# Side-chain replacements in a nanobody against a TonB-like protein

The starting design is a 113-residue nanobody (VHH) that sits against two helices and neighbouring loops of a TonB-like protein from Microvirga. All structures and outcomes here are computed by a predictive model, not measured.

Target sequence: MKQLAFGLTAVLLASTAAVAQQAPVGPPVNTLQEMGTALWSCWTPPPDTQNFQVTIRFSLKRSGEVLGKPMITYSTFNGTDEEQRIIMDRILASLDACTPVNLTPALGGAVAGRMLIMTFTSPSTKA

Starting binder sequence: DVQLQASGGGSVQAGGSLRLSCVASQNISRFLVLGWYRQVPGSQRERVALILGDKTMYAGSVEGRFTISRDNAKNSIYLQMNNLKPEDSAVYYCRASTSTPYWGQGTQVTVSS

Predicted complex (target, then binder):
């Protein structure tokens, strides 16, 4: 009577170390308010622009990197298409400059993949 | 289509100074973000200093020691690095971007104790 022993071969897939291209920026943040402050710190509205509000929708990875492509969901801007593209380019550049956000593990877990909404405004034009 | 040429790296003892330069192939006034980043092999690329419009920002580890500046007439971005420490040793990359980032080739900074 021949017993065939089937060895269980555990194939450990060595995950390639996907090193994030950039280290998280700034001090750790543990609340949505702190995260918003960190992201808005890179916002500089274009000079000599009318007052506007532009709201975008985006997501973050647990690492604090932007997940996917941010999209405009609301805008009060009523200038030319070129002027609106300049504003959008500044918003995207601002997000890129302040990400990856330095999320604590707890906040990173809470916000990962979640739909986030931010409103970008021009400053008051008064001196 | 935008080329950035970084230079000014080298070897220096702790406490020393270096000035990095980055020359752009296009007018730097067109860029929304100008900056310097650094990377040690095996680590993530770290933001060191940025110019965003009229605002400047620094990593906490370099604040008070490093100064970023620009010269639009020379299409150049600079990083003055004073009081260098061994932990400042890295390859330094300049950046210029609108919605898409452009990177220099890097310049090595080595600080010996």
């Amino acid at each position: 009577m021949k017993q065939l022993a089937f060895g269980l071969t555990a194939v450990l897939l060595a995950s390639t170390a996907a090193v994030a291209q950039q280290a998280p920026v700034g001090p750790p943040v543990n609340t949505l308010q702190e995260m918003g402050t960190a992201l808005w710190s890179c916002w500089t509205p274009p000079p000599d622009t009318q007052n506007f509000q532009v709201t975008i929708r985006f997501s973050l990875k647990r690492s604090g990197e932007v997940l996917g492509k941010p999209m405009i969901t609301y805008s009060t801007f009523n200038g030319t298409d070129e002027e609106q593209r300049i504003i959008m380019d500044r918003i995207l550049a601002s997000l890129d400059a302040c990400t990856p956000v330095n999320l604590t593990p707890a906040l990173g877990g809470a916000v990962a993949g979640r739909m986030l909404i931010m409103t970008f405004t021009s400053p008051s034009t008064k001196a | 289509d935008v080329q950035l040429q970084a230079s000014g790296g080298g070897s220096v003892q702790a406490g020393g100074s270096l000035r990095l330069s980055c020359v752009a192939s296009q007018n730097i006034s067109r860029f929304l973000v100008l900056g310097w980043y650094r990377q040690v092999p095996g680590s993530q690329r770290e933001r060191v200093a940025l110019i965003l419009g009229d605002k400047t920002m620094y990593a906490g580890s370099v604040e008070g020691r490093f100064t970023i500046s620009r010269d639009n007439a020379k299409n150049s971005i600079y990083l003055q690095m004073n009081n260098l420490k061994p932990e400042d040793s890295a390859v330094y990359y300049c950046r210029a971007s609108t919605s898409t980032p452009y990177w220099g080739q890097g310049t090595q900074v080595t600080v010996s104790s």

Numbering is sequential along each chain, rather than following an antibody scheme.

The binder's framework residues Tyr37, Gln44, Arg45 and Arg47 lie along the target loop from Gln21 to Val25, and Arg47 also hydrogen-bonds to the backbone of target Ala97. On the helix carrying that alanine, CDR1 Leu32 rests against Asp89, Arg90 and Ala93, CDR2 Leu50 meets Ala97, and CDR3 Arg95 forms a salt bridge with Asp96. Elsewhere in CDR2, Leu52 and Met57 flank target Cys42, while Lys55 hydrogen-bonds to the backbone of target Ser41 and leans on Thr44.

Each trial makes replacements in the working design, the best binder so far, and is compared with it.

## Trial 1

Problem: Which way does predicted affinity move with L32D/L52S/M57E?

Solution: Sharply downward. Three hydrophobic side chains become polar or charged, and the model cannot place the binder reliably. Plausibly, target Cys42 loses its nonpolar cover and binder Asp32 is repelled by target Asp89.

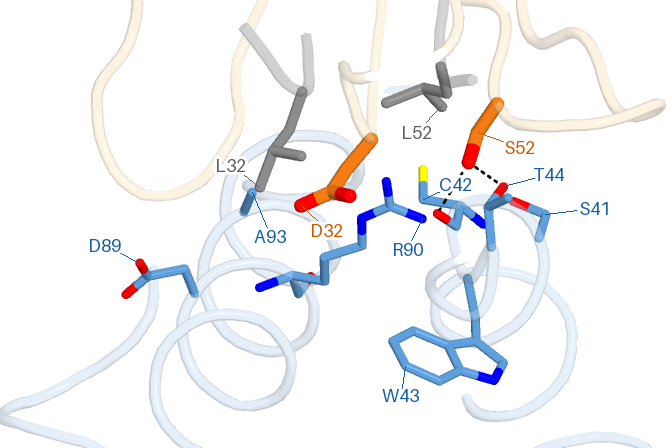
L32D and L52S near target Cys42, Asp89 and Arg90, with old side chains gray, new ones orange and target residues blue. Throughout, dashed lines are the polar contacts of just the one model drawn; the discussion ignores those that don't recur across predictions.

## Trial 2

Problem: How would you describe the predicted impact of L52N/K55F on binding?

Solution: Strongly negative, with no dependable binding mode. Asparagine puts a polar amide where leucine met target Cys42, and phenylalanine cannot replace lysine's hydrogen bond to target Ser41. Either could be responsible.

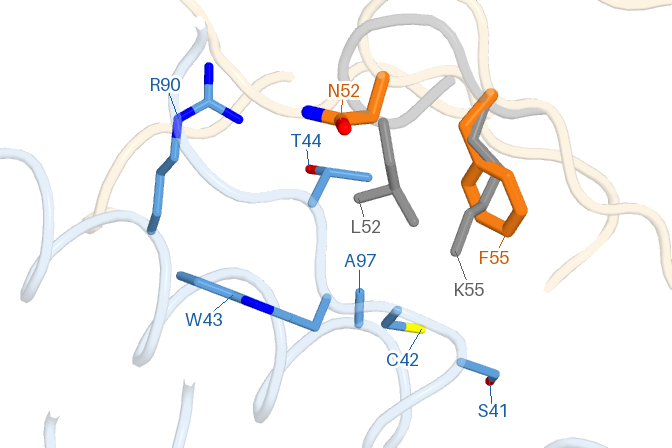
L52N/K55F laid onto the earlier pose, near target Ser41, Cys42 and Thr44.

## Trial 3

Problem: In what direction, if any, would M57F/T98L move predicted binding?

Solution: Far downward. Binder Met57 lay against target Cys42, while CDR3 Thr98 only grazed target Ala93. Both replacements add bulk, but the complex is too uncertain to show whether either crowds the interface.

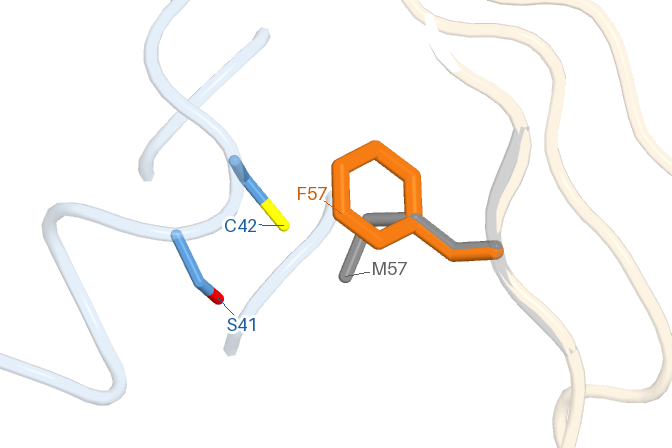
M57F laid onto the earlier pose, beside target Ser41 and Cys42.

## Trial 4

Problem: Is the K55Y/R95Y variant expected to bind less or more avidly than the working design?

Solution: Much less avidly, and its placement is unresolved. Two positive charges disappear. Tyrosine can donate a hydrogen bond, but cannot reproduce the salt bridge from binder Arg95 to target Asp96, a likely cost.

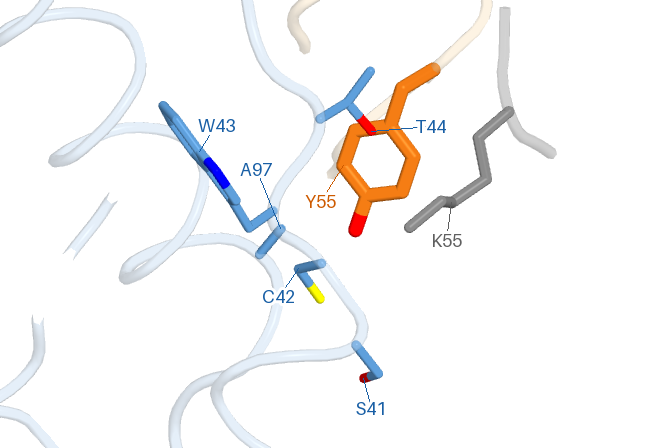
K55Y near target Ser41, Trp43 and Thr44.

## Trial 5

Problem: What is the expected effect of L52I/R95V on binding?

Solution: It should diminish binding greatly. Valine gives up the salt bridge to target Asp96, and isoleucine changes the shape facing target Cys42. With no trustworthy structure, their contributions cannot be separated.

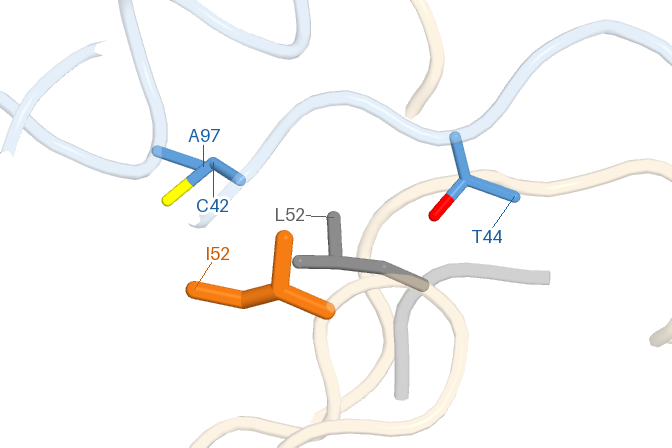
L52I near target Cys42, Thr44 and Ala97.

## Trial 6

Problem: What consequence does L50F/K55L have for predicted binding?

Solution: It becomes much weaker, and the model finds no convincing arrangement. A ring may fit poorly where binder Leu50 met target Ala97, and leucine at 55 has no side-chain donor for target Ser41.

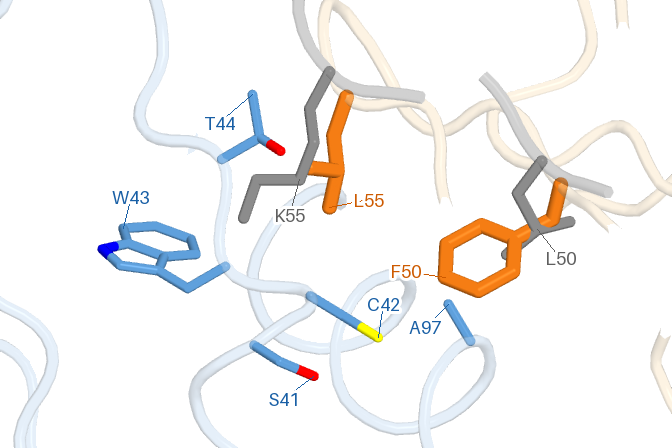
L50F/K55L near target Ser41, Thr44 and Ala97.

## Trial 7

Problem: Which way does computed affinity move with L32R/L52N/M57W?

Solution: Steeply downward, leaving the docking in doubt. Arginine at 32 could pair with target Asp89, but could equally be repelled by neighbouring Arg90. Both hydrophobic partners of target Cys42 also change, one becoming polar and the other much larger.

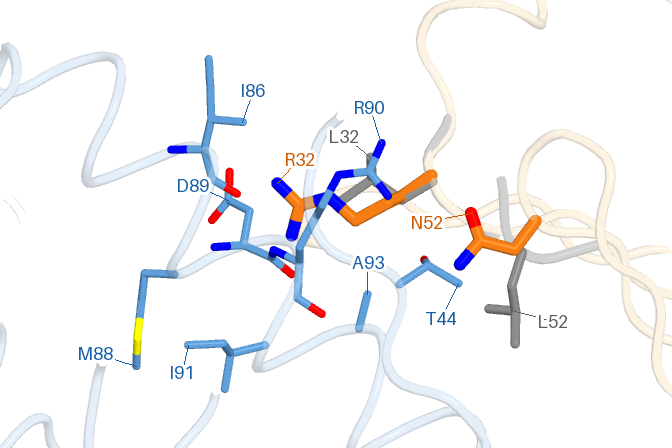
L32R and L52N laid onto the earlier pose, near target Thr44, Asp89 and Arg90.

## Trial 8

Problem: How would you describe the modelled impact of L52S/S99T?

Solution: Very negative, with no settled complex. CDR3 Ser99 only brushed target Asp89 and Leu92, and threonine adds just a methyl group. Shrinking binder Leu52 away from target Cys42 is the likelier cause, though it is not tested alone.

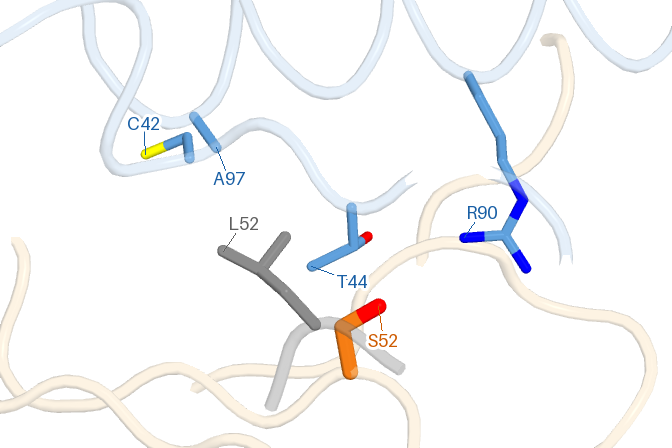
L52S laid onto the earlier pose, near target Cys42 and Thr44.

## Trial 9

Problem: In what direction, if any, would G53R/K55R move predicted binding?

Solution: Downward, and the binder adopts a different pose. CDR2 Gly53 only skimmed target Thr44, whereas Arg53 forms a salt bridge with target Asp89. Binder Arg55, however, leaves target Ser41 and Thr44 to lie against Arg90. That meeting of like charges may offset the new bridge.

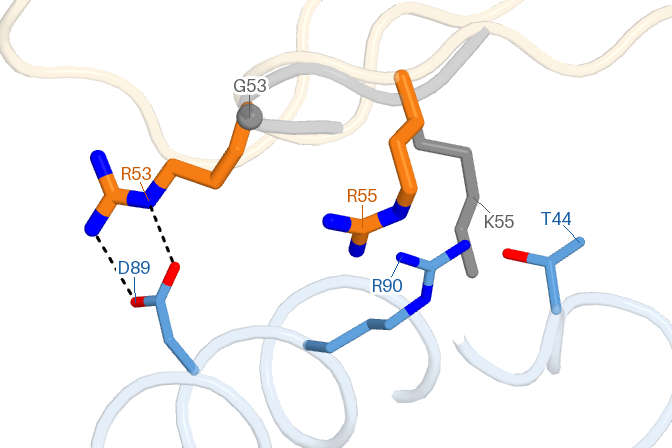
G53R/K55R near target Asp89 and Arg90, with the old binder laid onto the new pose.

## Trial 10

Problem: Should L32I/L50E/L52N bind less or more avidly, according to the model?

Solution: Far less avidly, with no reliable placement. Position 32 stays hydrophobic, but a carboxylate and an amide replace the leucines facing target Ala97 and Cys42. Burying polar groups without partners would be costly.

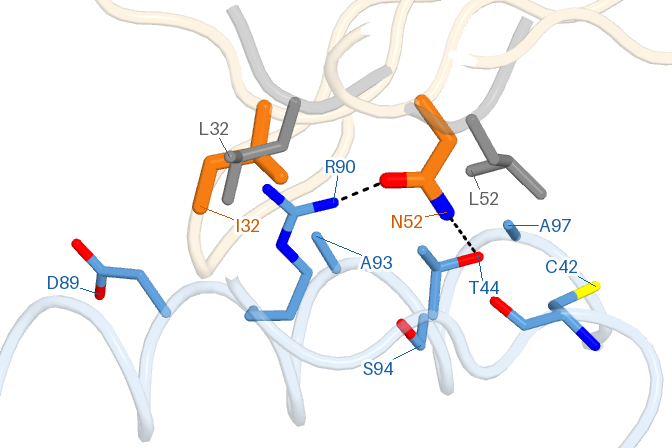
L32I and L52N near target Cys42, Arg90 and Ala93.

## Trial 11

Problem: What is the expected effect of L52I/K55Y?

Solution: A large loss of binding, with the geometry undetermined. Unlike trials 4 and 5, this keeps binder Arg95, so retaining it is not enough. Disturbing the CDR2 contacts with target Ser41, Cys42 and Thr44 appears costly in itself.

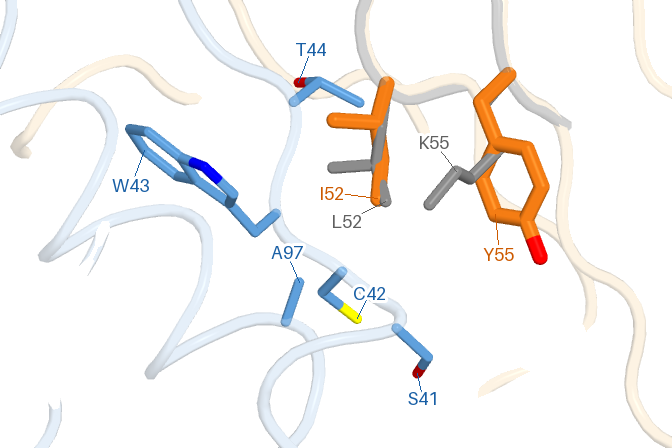
L52I/K55Y laid onto the earlier pose, near target Ser41, Cys42 and Thr44.

## Trial 12

Problem: What consequence does L52F/M57K/T100S have for modelled binding?

Solution: It becomes far weaker, and no credible complex emerges. CDR3 Thr100 had no lasting target contact, so suspicion falls on the two replacements beside target Cys42, without singling out either.

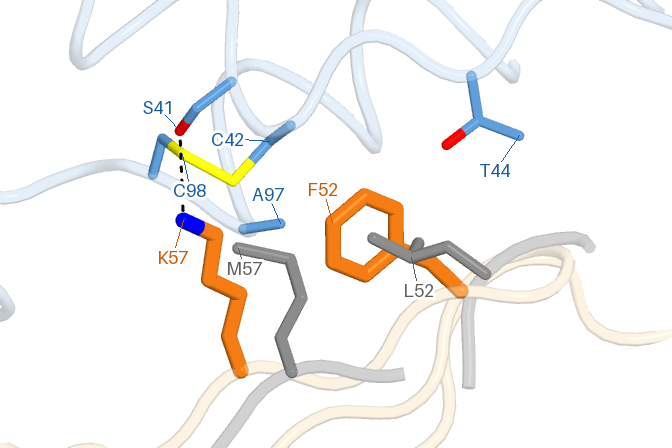
L52F and M57K near target Ser41, Cys42 and Thr44.

## Trial 13

Problem: Which way does predicted affinity move with K55N/R95Y?

Solution: A long way downward, with an uncertain orientation. Asparagine can donate hydrogen bonds but may be too short to reach target Ser41. Tyrosine again removes the charge that paired with target Asp96.

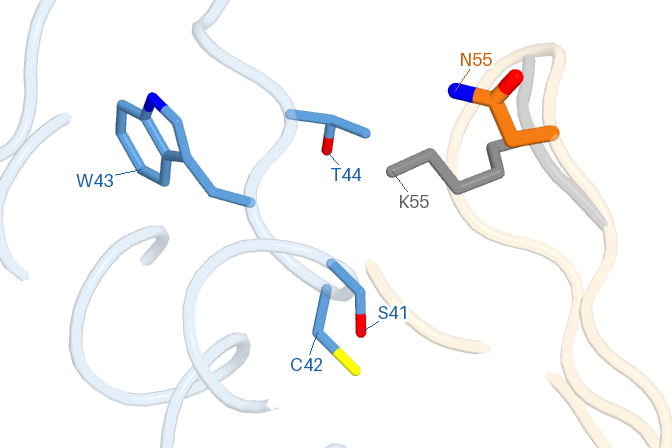
K55N laid onto the earlier pose, near target Ser41 and Thr44.

## Trial 14

Problem: How would you describe the computed impact of L32A/L52F/M57Y?

Solution: Heavily negative, and the model cannot settle on a fit. Alanine offers little surface to the target helix around Arg90 and Ala93, while two rings may crowd target Cys42.

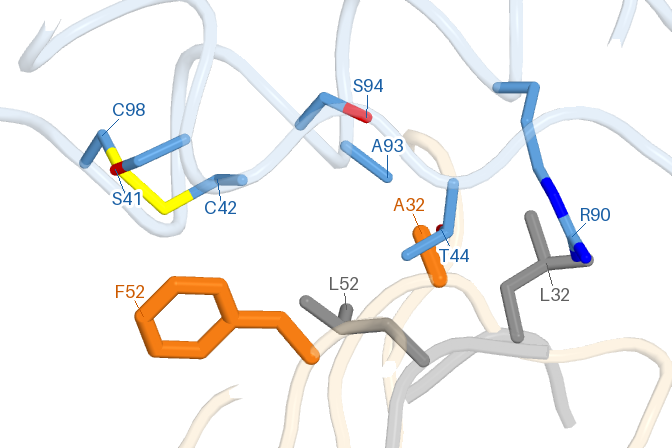
L32A and L52F near target Cys42, Arg90 and Ala93.

## Trial 15

Problem: In what direction, if any, would L32Y/M57F/P101S move predicted binding?

Solution: Upward, and this becomes the working design. Binder Tyr32 gives up leucine's contact with target Asp89, but lies against Thr44, Arg90, Ala93 and Ser94 and hydrogen-bonds to the backbones of Cys42 and Thr44. Its ring and hydroxyl thus link two parts of the target.

Binder Phe57 loses methionine's steady contact with target Cys42, and CDR3 Ser101 grazes target Asp96, where proline had no lasting contact. Binder Val33 now meets target Ala93, Leu52 gains a backbone hydrogen bond with target Thr44, and Ser99 hydrogen-bonds to target Asp89, though Lys55 no longer leans on Thr44. Tyr32 is the likeliest source of the gain, but no variant isolates it.

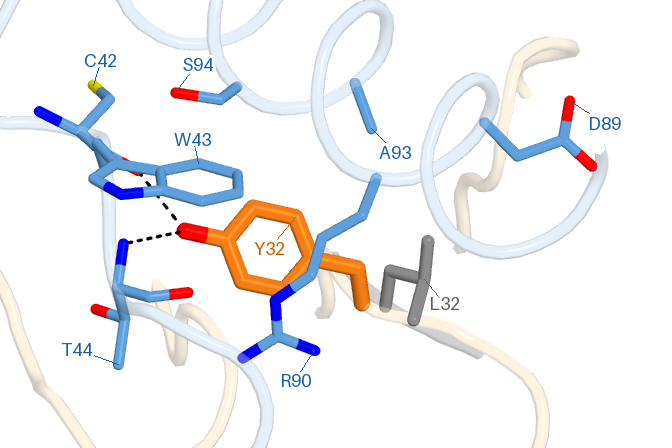
L32Y near target Cys42, Thr44, Arg90, Ala93 and Ser94.

## Trial 16

Problem: Is F57K/S101A predicted to bind less or more avidly than the working design?

Solution: More avidly, and both replacements are kept. Where phenylalanine made no steady contact, binder Lys57 hydrogen-bonds to target Ser41 and lies against Cys42, which plausibly suits a nonpolar chain with a polar tip. Binder Ala101 drops serine's faint contact with target Asp96. Binder Val33 gains target Ala97, while Tyr32 loses target Ala93. Lys57 also appeared in trial 12, so its value probably depends on its neighbours.

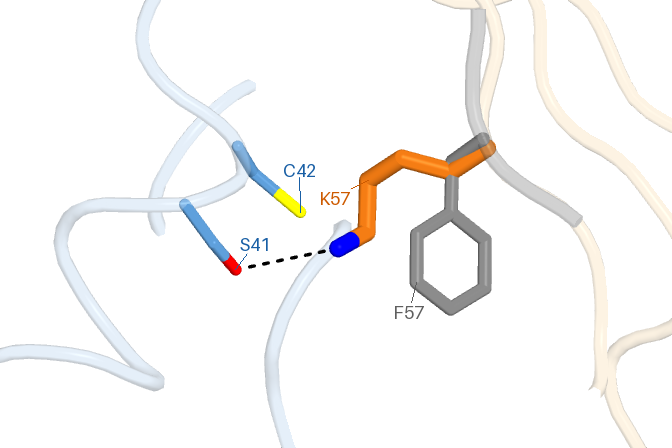
F57K beside target Ser41 and Cys42.

## Trial 17

Problem: What is the expected effect of S97K/S99K?

Solution: It should enhance binding, and the pair joins the working design. In CDR3, Ser97 only brushed target Ala93, whereas Lys97 rests against both Ala93 and Asp96. Binder Lys99 stays against target Asp89 but loses serine's hydrogen bond to it and the contact with Leu92. Positive charge near two aspartates may help, although neither lysine forms a salt bridge. Binder Tyr32 also regains target Ala93, and Lys55 adds a hydrogen bond to the backbone of target Trp43.

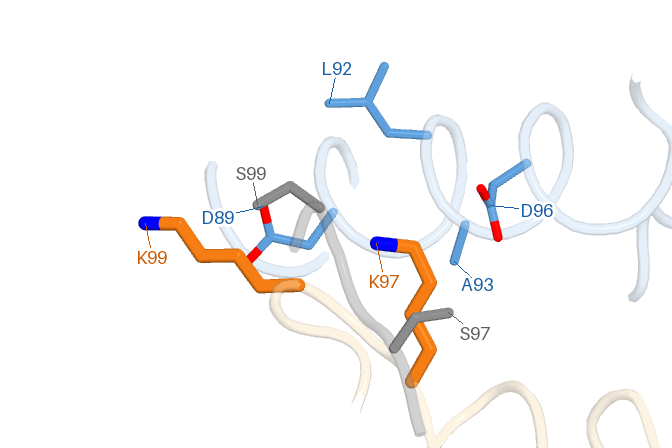
S97K/S99K near target Asp89, Leu92, Ala93 and Asp96.

## Trial 18

Problem: What consequence does L52Y/K55T have for predicted binding?

Solution: It becomes weaker, and the pose shifts. Binder Tyr52 trades leucine's contacts for a hydrogen bond to the backbone of target Cys42 and contact with Arg90, Ala93 and Ala97. Binder Thr55 bonds to target Thr44 instead of the Ser41 and Trp43 backbones.

Binder Tyr32 loses its hold on target Cys42 and Thr44, including both hydrogen bonds, and picks up Asp89 and Leu92, while binder Val33 gains target Asp96. The new tyrosine seems to compete for the site of Tyr32, and the added contacts apparently do not compensate.

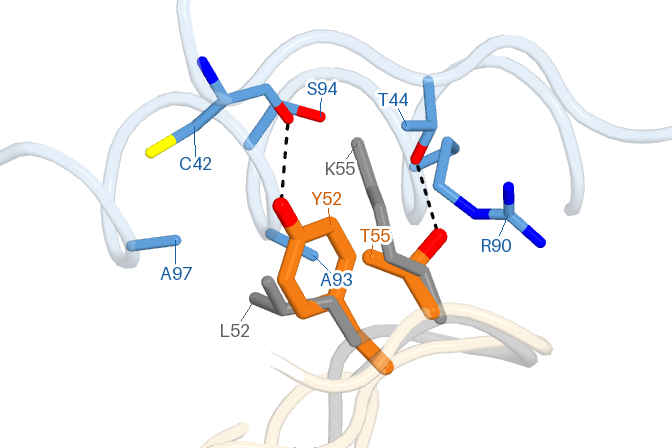
L52Y/K55T near target Cys42, Thr44, Arg90 and Ala93, with the old binder laid onto the new pose.

## Trial 19

Problem: Which way does computed affinity move with L52I/T98V?

Solution: Sharply downward. Binder Ile52 keeps the contact with target Cys42 and the backbone hydrogen bond with Thr44. Binder Val98 grazes target Asp89 and Ala93 just as threonine did, and Tyr32 even gains a hydrogen bond to target Ser94. The contacts do not explain this loss.

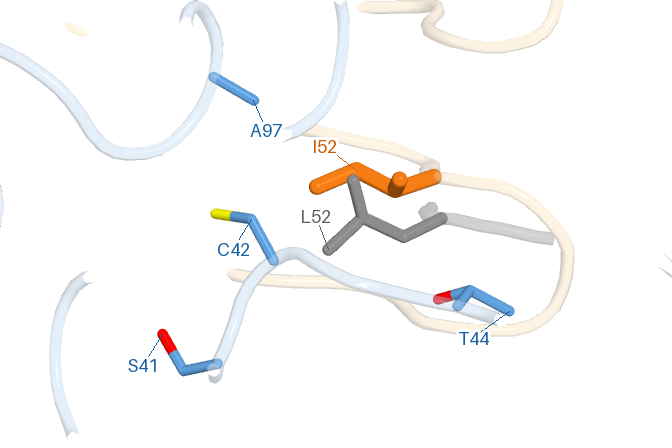
L52I near target Ser41, Cys42 and Thr44.

## The best design and what the target wants

The working design from trial 17 is the best overall. It carries L32Y/M57K/S97K/S99K/P101A, has a confidently modelled interface, and is predicted to bind far better than the start.

Final binder sequence: DVQLQASGGGSVQAGGSLRLSCVASQNISRFYVLGWYRQVPGSQRERVALILGDKTKYAGSVEGRFTISRDNAKNSIYLQMNNLKPEDSAVYYCRAKTKTAYWGQGTQVTVSS

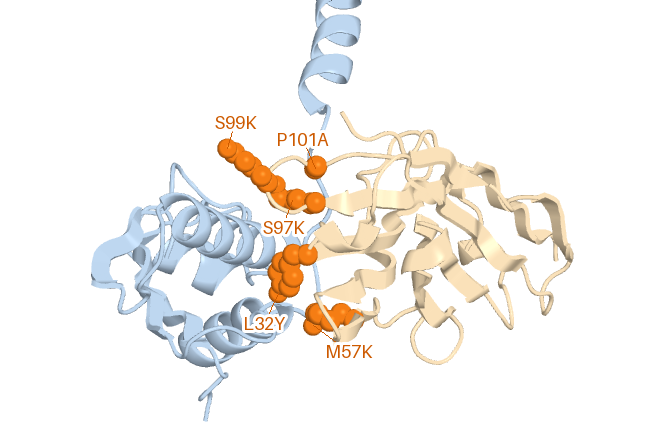
The final complex, with the target pale blue, the binder pale orange and side chains that differ from the start as orange spheres.

The predictions favor tyrosine at binder position 32, with its ring against the target helix at Arg90 to Ser94 and hydrogen bonds to the Cys42 and Thr44 backbones. In CDR2, they favor Leu52 against target Cys42, with long, flexible donors, Lys55 and Lys57, reaching target Ser41. In CDR3, they favor positive side chains facing the helix's aspartates: Arg95 and Lys97 at target Asp96, and Lys99 at Asp89. Binder Val33 supplies nonpolar contact with target Ala93 and Ala97, while the framework, never varied here, holds the target loop from Gln22 to Val25.

The predictions argue against replacing binder Leu52, Lys55 or Arg95, and more tentatively Leu50 or Thr98. Every variant that does so fares worse, although each carries other replacements too. They also suggest avoiding positive charge pressed against target Arg90, and a second ring competing for the site of binder Tyr32.